# A nanobody at a tyrosine among charged side chains

A tyrosine stood on a helix near the target's C-terminus, its aromatic ring surrounded by acidic and basic side chains. The target was a phosphoenolpyruvate carboxykinase C-terminal P-loop domain-containing protein, and the binder was a nanobody. All structures and outcomes here were computed, and none was confirmed by experiment.

Target sequence: MTKKRPEGKVINWKGEVWDPSMGDDKTPLAHPNSRFTVSVDQCPAKDPAWDDPNGVPISAIIFGGRRETTVPLVFQTKDWNHGVLVGATVASEKTAAAEGADVGQLRFDPFAMLPFAGYNMGDYFNHWLSMPDRVKDSSKLPKIFHVNWFRKDTEGKFMWPGFGENSRVLKWIVDRLEHPEDKNLYESTPIGFVPKPESLDLSGIENEVKGGVMEKLLKVDNESYLSEVGKARGYFERFGERFPAKLTKELDDLEYRLRRNEGI

Starting nanobody: QVQLQESGGGLVQAGGSLRLSCAASGSDSIFHAMDWDRQAPGKQRELVATIYDDGKTEYADSVKGRFTISRDNAKNTVYLQMNSLKPEDTAVYYCNAVERLRPSKWIDYWGQGTQVTVSS

In silico complex, binder last:
């Protein structure tokens, strides 16, 4: 959104004509939640293959939500079906101003698609779960990751610097895709693969992430995650009989992993 | 009452193989998961391998490629095939079975353990 006022006639977000000659420079011309498109040609990093008629391979799917606690900076899911569970449980913490009095409650938004779904989400989940059966080589399915830039310390301050520094997390994701057998890149946890701290390029931000910050950002706390499982299980009840048994199984397996071990 | 009995432990030279068995009695239910843990002297118990009720398996990184967990549902028995054994595999190996009574209510059953000793 630009704040610069147009020099000629425009139609505002209410469908009304606005003209600079009217002398009104205070009325917003765009809705605060406006969505619009631009030509891909405006992107200076556009890959020349973007419109290849044979398509462009998708190597990774990245989910994310705004989580102040519990959810690590980044993790890779264990396999496709676990990845679908992670997509189905995407959630952000509600804010008091936006969601009422219960600060810290979760707003689930499966696959970030809930406002756009035109049918029962259980069928949507089953569609995702069907992908291994629709491909000749399931090893070519995208790897699924989750990111969380929004962890806060006990004083309410963000623990991760964010913005351009998020590219360091994206670099780790690329490293995982290119070197899947390199055990120096990750630790196995009940929720999947998290970075070893030394596998993240932290050059230039050592002062922002010192004092045990990276250990906290990457730690998997099993008790906290068992609470997450409980919330997800309660949320899934709303989808009724169409809810896939495969996702219930993935959630049960996750609960088991969290109970058994902190290191597998 | 569920009871687990391990067998197959013993003394073996490095590079050798052993096959552990764990027979479950006292339940007709299929457990959600069965696994093998191990504990070396002076160390914490660690999970070695898991087999789920749908046949999916998971392994600790230290044993992946060398150990194989399998199950015979007709005998209600889980196995651990241990190949290319190393002295650091020396431990007491415990069988575990897990029953899910309801969401968030899990019961573990443990065997008594079987000693595996790998000589150099």
């Amino acid at each position: 959104m630009t704040k610069k006022r147009p020099e000629g006639k425009v139609i505002n977000w209410k469908g009304e004509v606005w003209d600079p000659s009217m002398g009104d420079d205070k009325t917003p011309l765009a809705h605060p939640n406006s969505r619009f498109t631009v030509s891909v040609d405006q992107c200076p990093a556009k890959d020349p293959a973007w419109d290849d008629p044979n398509g462009v391979p998708i190597s990774a799917i990245i989910f994310g939500g705004r989580r102040e606690t519990t959810v690590p900076l980044v993790f890779q899911t264990k396999d496709w079906n676990h990845g679908v569970l992670v997509g189905a449980t995407v959630a952000s913490e509600k804010t008091a101003a936006a969601e009422g009095a219960d600060v810290g409650q979760l707003r689930f938004d499966p696959f970030a698609m809930l406002p756009f779904a035109g049918y029962n989400m259980g069928d949507y989940f089953n569609h995702w779960l069907s992908m291994p059966d629709r491909v000749k080589d399931s090893s070519k399915l995208p790897k699924i990751f989750h990111v969380n830039w929004f962890r806060k310390d006990t004083e309410g301050k963000f623990m991760w610097p964010g913005f351009g520094e998020n590219s360091r997390v994206l670099k780790w994701i690329v490293d995982r895709l290119e070197h899947p057998e390199d055990k120096n890149l990750y630790e196995s946890t009940p929720i999947g693969f998290v970075p070893k701290p030394e596998s993240l390029d932290l050059s230039g931000i050592e002062n922002e992430v010192k004092g045990g910050v990276m250990e906290k950002l990457l730690k998997v706390d099993n008790e906290s995650y068992l609470s997450e499982v409980g919330k997800a299980r309660g949320y899934f009840e709303r989808f009724g009989e169409r809810f896939p048994a495969k996702l219930t199984k993935e959630l049960d397996d996750l609960e088991y992993r969290l109970r058994r071990n902190e290191g597998i | 009452q569920v009871q687990l009995q391990e067998s197959g432990g013993g003394l073996v030279q490095a590079g050798g193989s052993l096959r552990l068995s764990c027979a479950a009695s006292g339940s007709d239910s299929i457990f959600h998961a069965m696994d093998w843990d191990r504990q070396a002297p002076g160390k914490q118990r660690e999970l070695v391998a898991t087999i789920y009720d749908d046949g999916k398996t998971e392994y600790a990184d230290s044993v992946k490629g060398r150990f194989t967990i399998s199950r015979d549902n007709a005998k209600n028995t889980v196995y651990l095939q241990m190949n290319s054994l190393k002295p650091e595999d020396t431990a007491v190996y415990y069988c575990n079975a897990v029953e899910r009574l309801r969401p968030s209510k899990w019961i573990d059953y443990w065997g008594q353990g079987t000693q595996v000793t790998v000589s150099s």

Numbering ran sequentially along each chain, without an antibody scheme. The target's tyrosine was Tyr256, flanked by acidic Asp252, Asp253 and Glu255 and basic Lys249, Arg257, Arg259 and Arg260. Every mutation was made in the binder, and each mutant was compared with the reference, the best design up to that point.

## Trp106 to Leu

The binder's Trp106, in CDR3, lay against the target's Glu255, Tyr256 and Arg259 and hydrogen bonded to Glu255. Predicted binding after its mutation to Leu was far weaker. The mutant had no reliable pose, so its contacts could not be read. Leucine probably offered too little flat surface to replace the indole, and its side chain could not hydrogen bond.

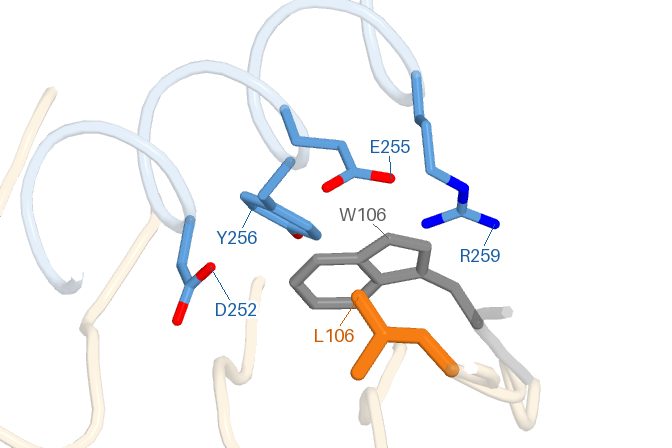
Trp106 to Leu, overlaid on the reference pose by Asp252, Glu255, Tyr256 and Arg259, with the old side chain gray, the new one orange and target residues blue. Throughout, dashed lines are the polar contacts of just the one model drawn; the text counts only contacts that most of the models share.

## Tyr52 to Asn

Tyr52, in the binder's CDR2, rested on the target's Asp253 and Tyr256. The Asn mutant was predicted to bind far less strongly than the reference. No dependable complex emerged. A short amide presumably could not cover the surface that the aromatic ring had reached.

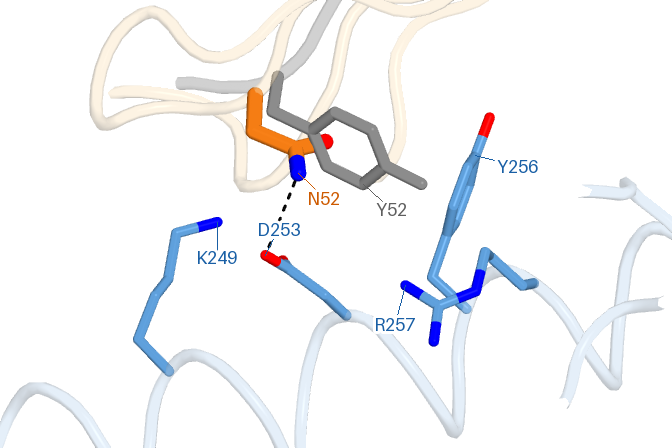
Tyr52 to Asn, with the target's Lys249, Asp253, Tyr256 and Arg257.

## Asp54 to Asn

Asp54, also in CDR2, touched the target's Lys249 but sat near the like charge of Asp253. With Asn there, the binder's predicted affinity fell sharply, and its placement became uncertain. Attraction to Lys249 may have outweighed repulsion from Asp253, although the contacts did not establish this.

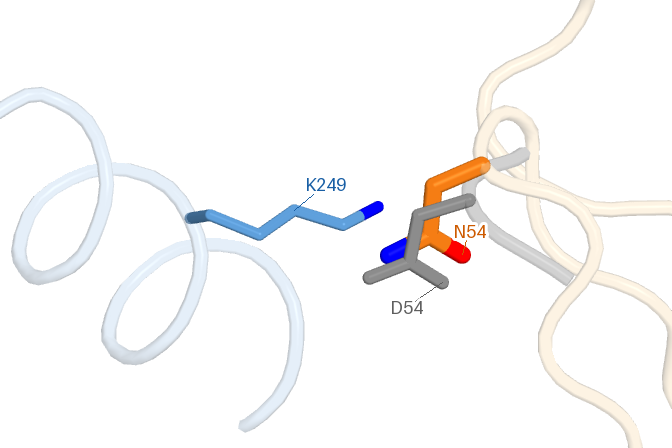
Asp54 to Asn, beside the target's Lys249.

## Asp54 to Gln, Glu58 to Tyr and Trp106 to Ser

This mutant replaced Asp54 beside Lys249, Trp106 beside Tyr256, and CDR2's Glu58, which formed a salt bridge with the target's Lys78. The combination greatly destabilized the modelled complex, leaving no trustworthy pose. Two negative charges and a large ring had gone at once, so no single mutation could be blamed.

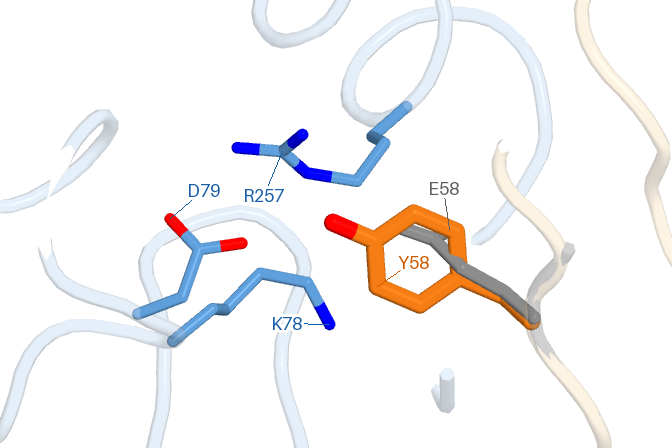
Glu58 to Tyr, overlaid on the reference pose near the target's Lys78, Asp79 and Arg257.

## His32 to Tyr, Arg100 to Lys and Trp106 to Arg

The binder's His32, in CDR1, hydrogen bonded to the target's Asp253 and touched Tyr256. Arg100, in CDR3, formed a salt bridge with Asp252 near the target's Arg233, while Trp106 covered Glu255, Tyr256 and Arg259. In short, the prediction for replacing all three was far worse. The pose was unresolved. Arg106 would have brought a positive charge toward Arg259, a plausible liability that this mutant did not isolate.

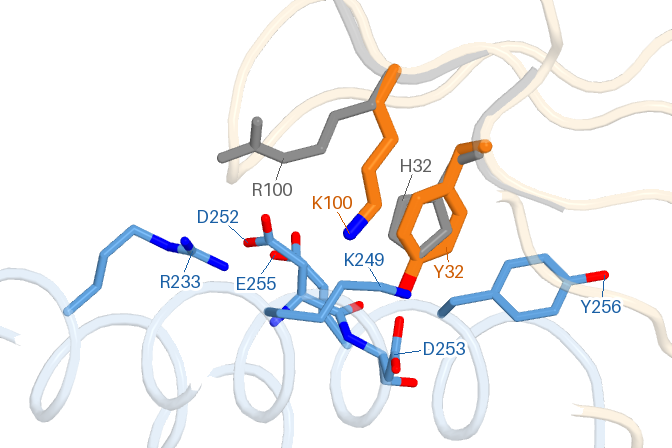
His32 to Tyr and Arg100 to Lys, overlaid on the reference pose with the target's Arg233, Lys249, Asp252, Asp253, Glu255 and Tyr256.

## Asp54 to Ser, Val98 to Phe and Arg100 to His

Val98, in the binder's CDR3, sat against the target's Tyr256, while Asp54 met Lys249 and Arg100 paired with Asp252. Computed binding after the three mutations was much weaker, with no settled arrangement of the chains. Crowding by phenylalanine and loss of either charge were all possible causes.

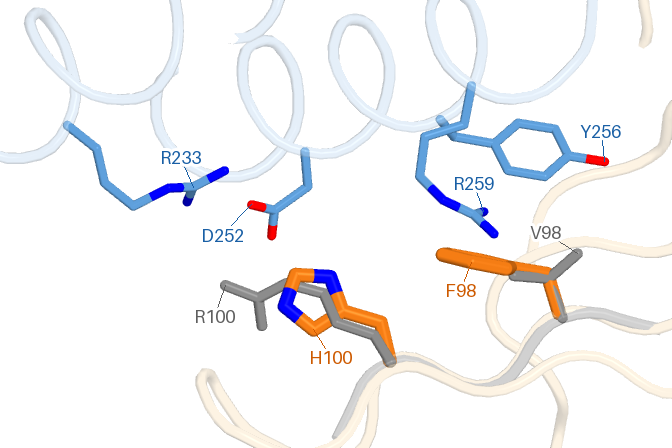
Val98 to Phe and Arg100 to His, overlaid on the reference pose with the target's Arg233, Asp252, Tyr256 and Arg259.

## His32 to Tyr, Ala33 to Trp and Glu58 to Gly

His32 and its CDR1 neighbor Ala33 both touched the target's Tyr256, and Glu58 paired with Lys78. The triple mutant appeared, in the prediction, to bind much less strongly than the reference. It could not be placed with confidence. An indole may not have fitted where a methyl group had been, but the other mutations prevented a firm conclusion.

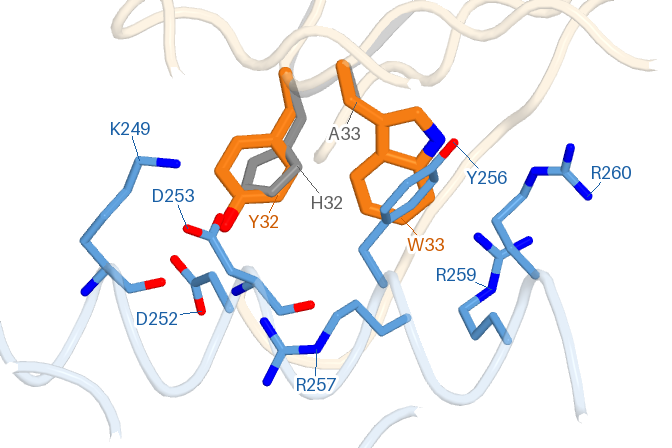
His32 to Tyr and Ala33 to Trp, overlaid on the reference pose amid the target's Lys249, Asp252, Asp253, Tyr256, Arg257, Arg259 and Arg260.

## Arg100 to Lys

Arg100, the partner of the target's Asp252, was now mutated alone. With Lys in its place, expected affinity held about steady. Lysine kept the salt bridge and remained near Arg233, while the binder's Trp106 gained contact with Asp252. Either positive side chain seemed to serve, and the starting design remained the reference.

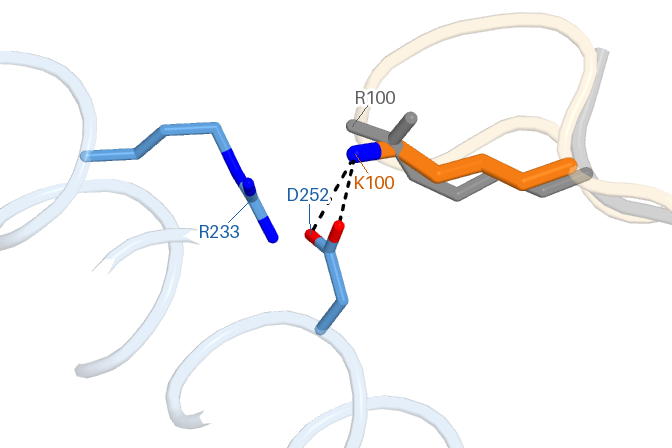
Arg100 to Lys, with the target's Arg233 and Asp252.

## His32 to Tyr

His32, which contacted the target's Asp253 and Tyr256, was also mutated alone. Tyr at this position stabilized the predicted complex. It preserved those contacts and added a hydrogen bond to the backbone of Asp253, probably through its longer reach. A useful mutation had thus been hidden within two poorly performing combinations. This mutant became the reference.

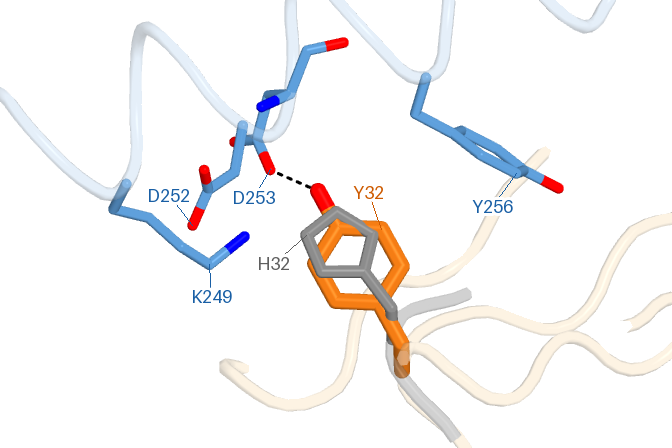
His32 to Tyr, with the target's Lys249, Asp252, Asp253 and Tyr256.

## Asp35 to Thr, Glu58 to Val and Ser104 to Gly

The binder's Asp35, in CDR1, touched and hydrogen bonded to Tyr256 and formed a salt bridge with Arg260. Glu58 now paired with the target's Arg257, and Ser104, in CDR3, hydrogen bonded to Glu255. In a word, the prediction for this combination was better.

Thr35 hydrogen bonded to Arg260, Val58 rested on the target's Glu262, and Gly104 only grazed Glu255. The binder's Thr50 and Tyr52 gained hydrogen bonds to Glu262, and Tyr52 also leaned against it. Meanwhile Tyr32 lost its bond to the Asp253 backbone, Tyr52 left Asp253, and the binder's Asp53 lost a salt bridge with Lys249. The new hold on Glu262 may have outweighed these losses, though no single mutation could be credited. All three were carried forward.

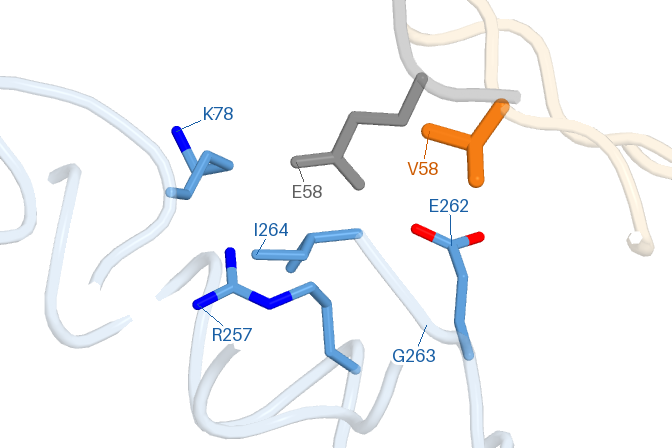
Glu58 to Val, with the target's Lys78, Arg257, Glu262, Gly263 and Ile264.

## Trp106 to Tyr

Trp106 still lay across the target's Glu255, Tyr256 and Arg259. Predicted binding after its mutation to Tyr was weaker. Tyrosine retained the hydrogen bond to Glu255 and the packing with Tyr256 and Arg259, but no longer packed against Glu255. Together with the leucine result, this suggested that the breadth of the indole mattered.

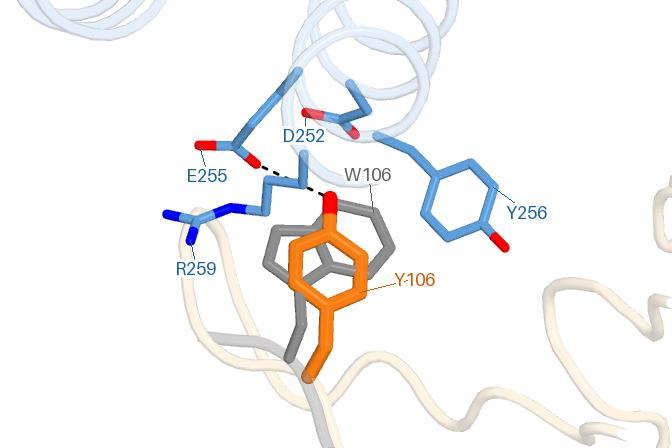
Trp106 to Tyr, with the target's Asp252, Glu255, Tyr256 and Arg259.

## Tyr52 to Phe

Tyr52 now touched the target's Tyr256 and Glu262 and hydrogen bonded to the latter. The Phe mutant was expected to bind less strongly than the reference. Its ring stayed on Tyr256 but lost Glu262 altogether, and the binder's framework Leu47 lost contact with Arg260. The hydroxyl had probably helped hold Glu262 in place.

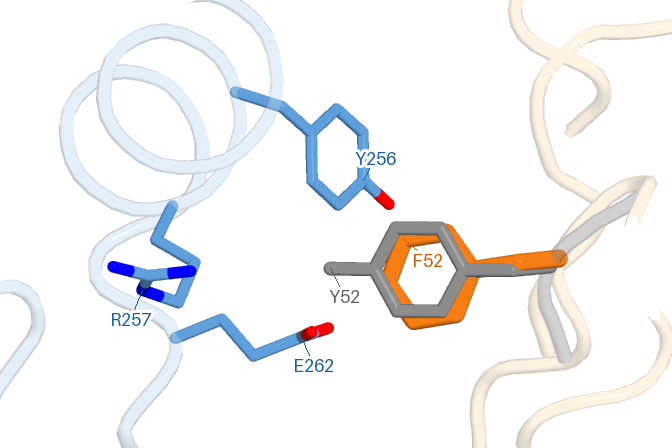
Tyr52 to Phe, with the target's Tyr256, Arg257 and Glu262.

## Arg100 to Lys in the revised reference

Arg100 still paired with the target's Asp252 near Arg233. When the binder carried Lys instead, its computed affinity stayed about the same. The salt bridge survived, and the charge no longer lay close to Arg233, but Trp106 lost its hydrogen bond to Glu255. The charge again seemed more important than the group bearing it. Arg100 was retained.

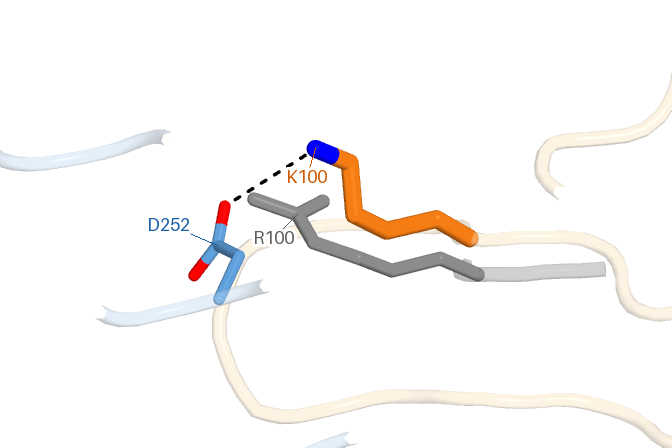
Arg100 to Lys, beside the target's Asp252.

## Tyr52 to Trp

Tyr52, spanning the target's Tyr256 and Glu262, was next replaced with Trp. The mutation stabilized the modelled complex. The indole kept a hydrogen bond to Glu262 and spread across Asp253, Tyr256, Arg257 and Glu262. A broad ring with a donor group apparently suited this position, whereas Asn had lacked the ring and Phe the donor.

Elsewhere, Tyr32 reached Lys249 and regained the Asp253 backbone, and the binder's Pro103 moved from Arg233 to Thr248. Trp106 lost its hydrogen bond to Glu255, and the binder's Asp108 lost a salt bridge with Arg259. This mutant became the reference.

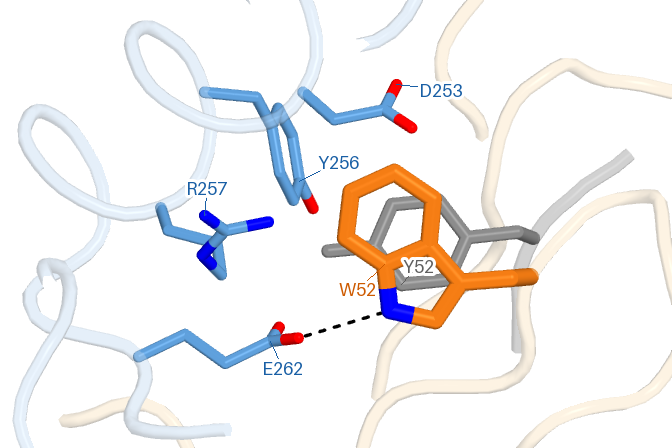
Tyr52 to Trp, with the target's Asp253, Tyr256, Arg257 and Glu262.

## Pro103 to Ala

Pro103, in CDR3, rested on the target's Thr248. With Ala there, predicted affinity fell steeply. Alanine merely brushed Arg233, Thr248 and Asp252. The binder's Asn96 gained a hydrogen bond to Arg260 as Thr35 lost its own, and Tyr32 left Lys249. Proline may have stiffened the loop as well as providing contact.

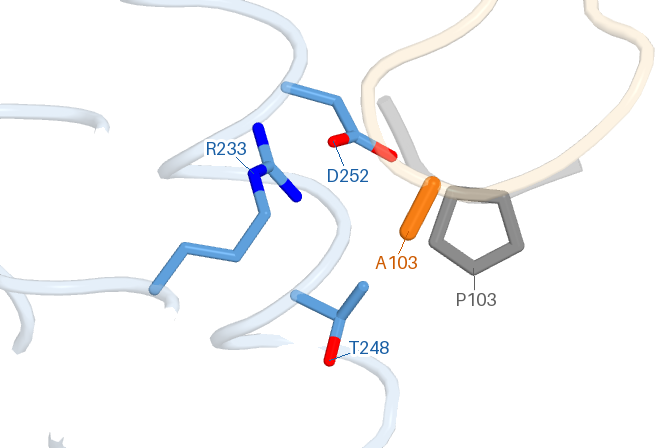
Pro103 to Ala, with the target's Arg233, Thr248 and Asp252.

## Ala33 to Gly

Ala33 by now made only marginal contact with the target's Tyr256. Computed binding after its mutation to Gly was far weaker. Glycine had no persistent target contact. Asn96 again replaced Thr35 at Arg260, and Tyr32 lost Lys249. So small a loss of surface hardly explained the result, and greater flexibility in CDR1 was a possible cause.

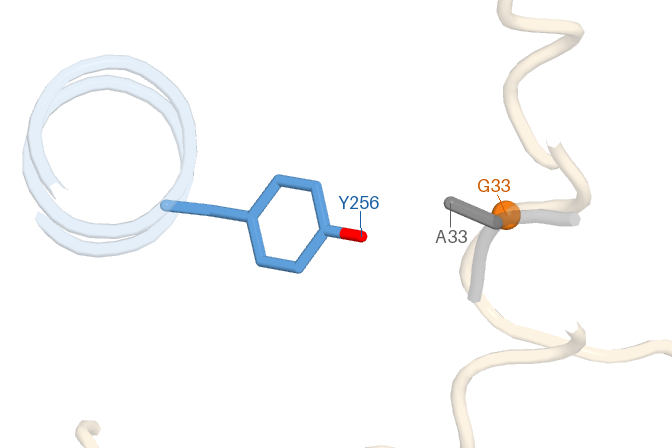
Ala33 to Gly, beside the target's Tyr256.

## The resulting design

The best design carried His32 to Tyr, Asp35 to Thr, Tyr52 to Trp, Glu58 to Val and Ser104 to Gly. It was predicted to bind far better than the starting nanobody, with a confidently modelled interface.

Final nanobody: QVQLQESGGGLVQAGGSLRLSCAASGSDSIFYAMTWDRQAPGKQRELVATIWDDGKTVYADSVKGRFTISRDNAKNTVYLQMNSLKPEDTAVYYCNAVERLRPGKWIDYWGQGTQVTVSS

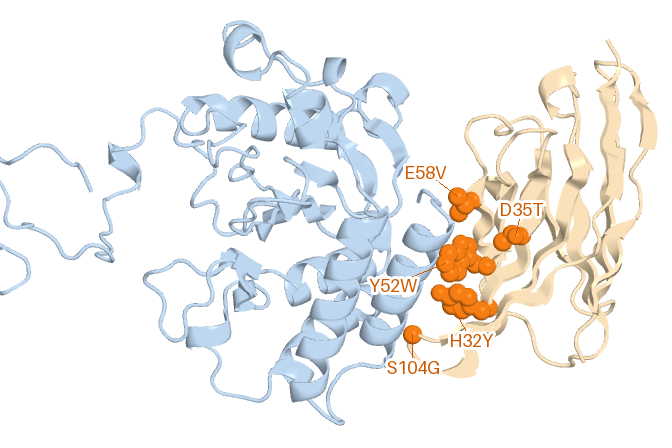
The final complex, with the target pale blue, the binder pale orange and side chains that differ from the start as orange spheres.

## What the predictions favored

The predictions favored surrounding the target's Tyr256 with the binder's Tyr32, Trp52, Val98 and Trp106. Position 32 suited a ring able to hydrogen bond to Asp253, position 52 a broad ring with a donor for Glu262, and position 106 the full indole. Around this core, either Arg or Lys at 100 paired with Asp252, Thr35 and framework Asp37 met Arg260, and Thr50 and Val58 engaged Glu262. Thr35, Val58 and Gly104 were supported only as a group.

The predictions disfavored smaller side chains at 52 and 106, and the replacement of Pro103 with Ala or Ala33 with Gly, which may have loosened their loops. Neutralizing Asp54 was also costly in the starting design. Bulky residues at 33 and 98 remained suspect, although they were tried only in combinations.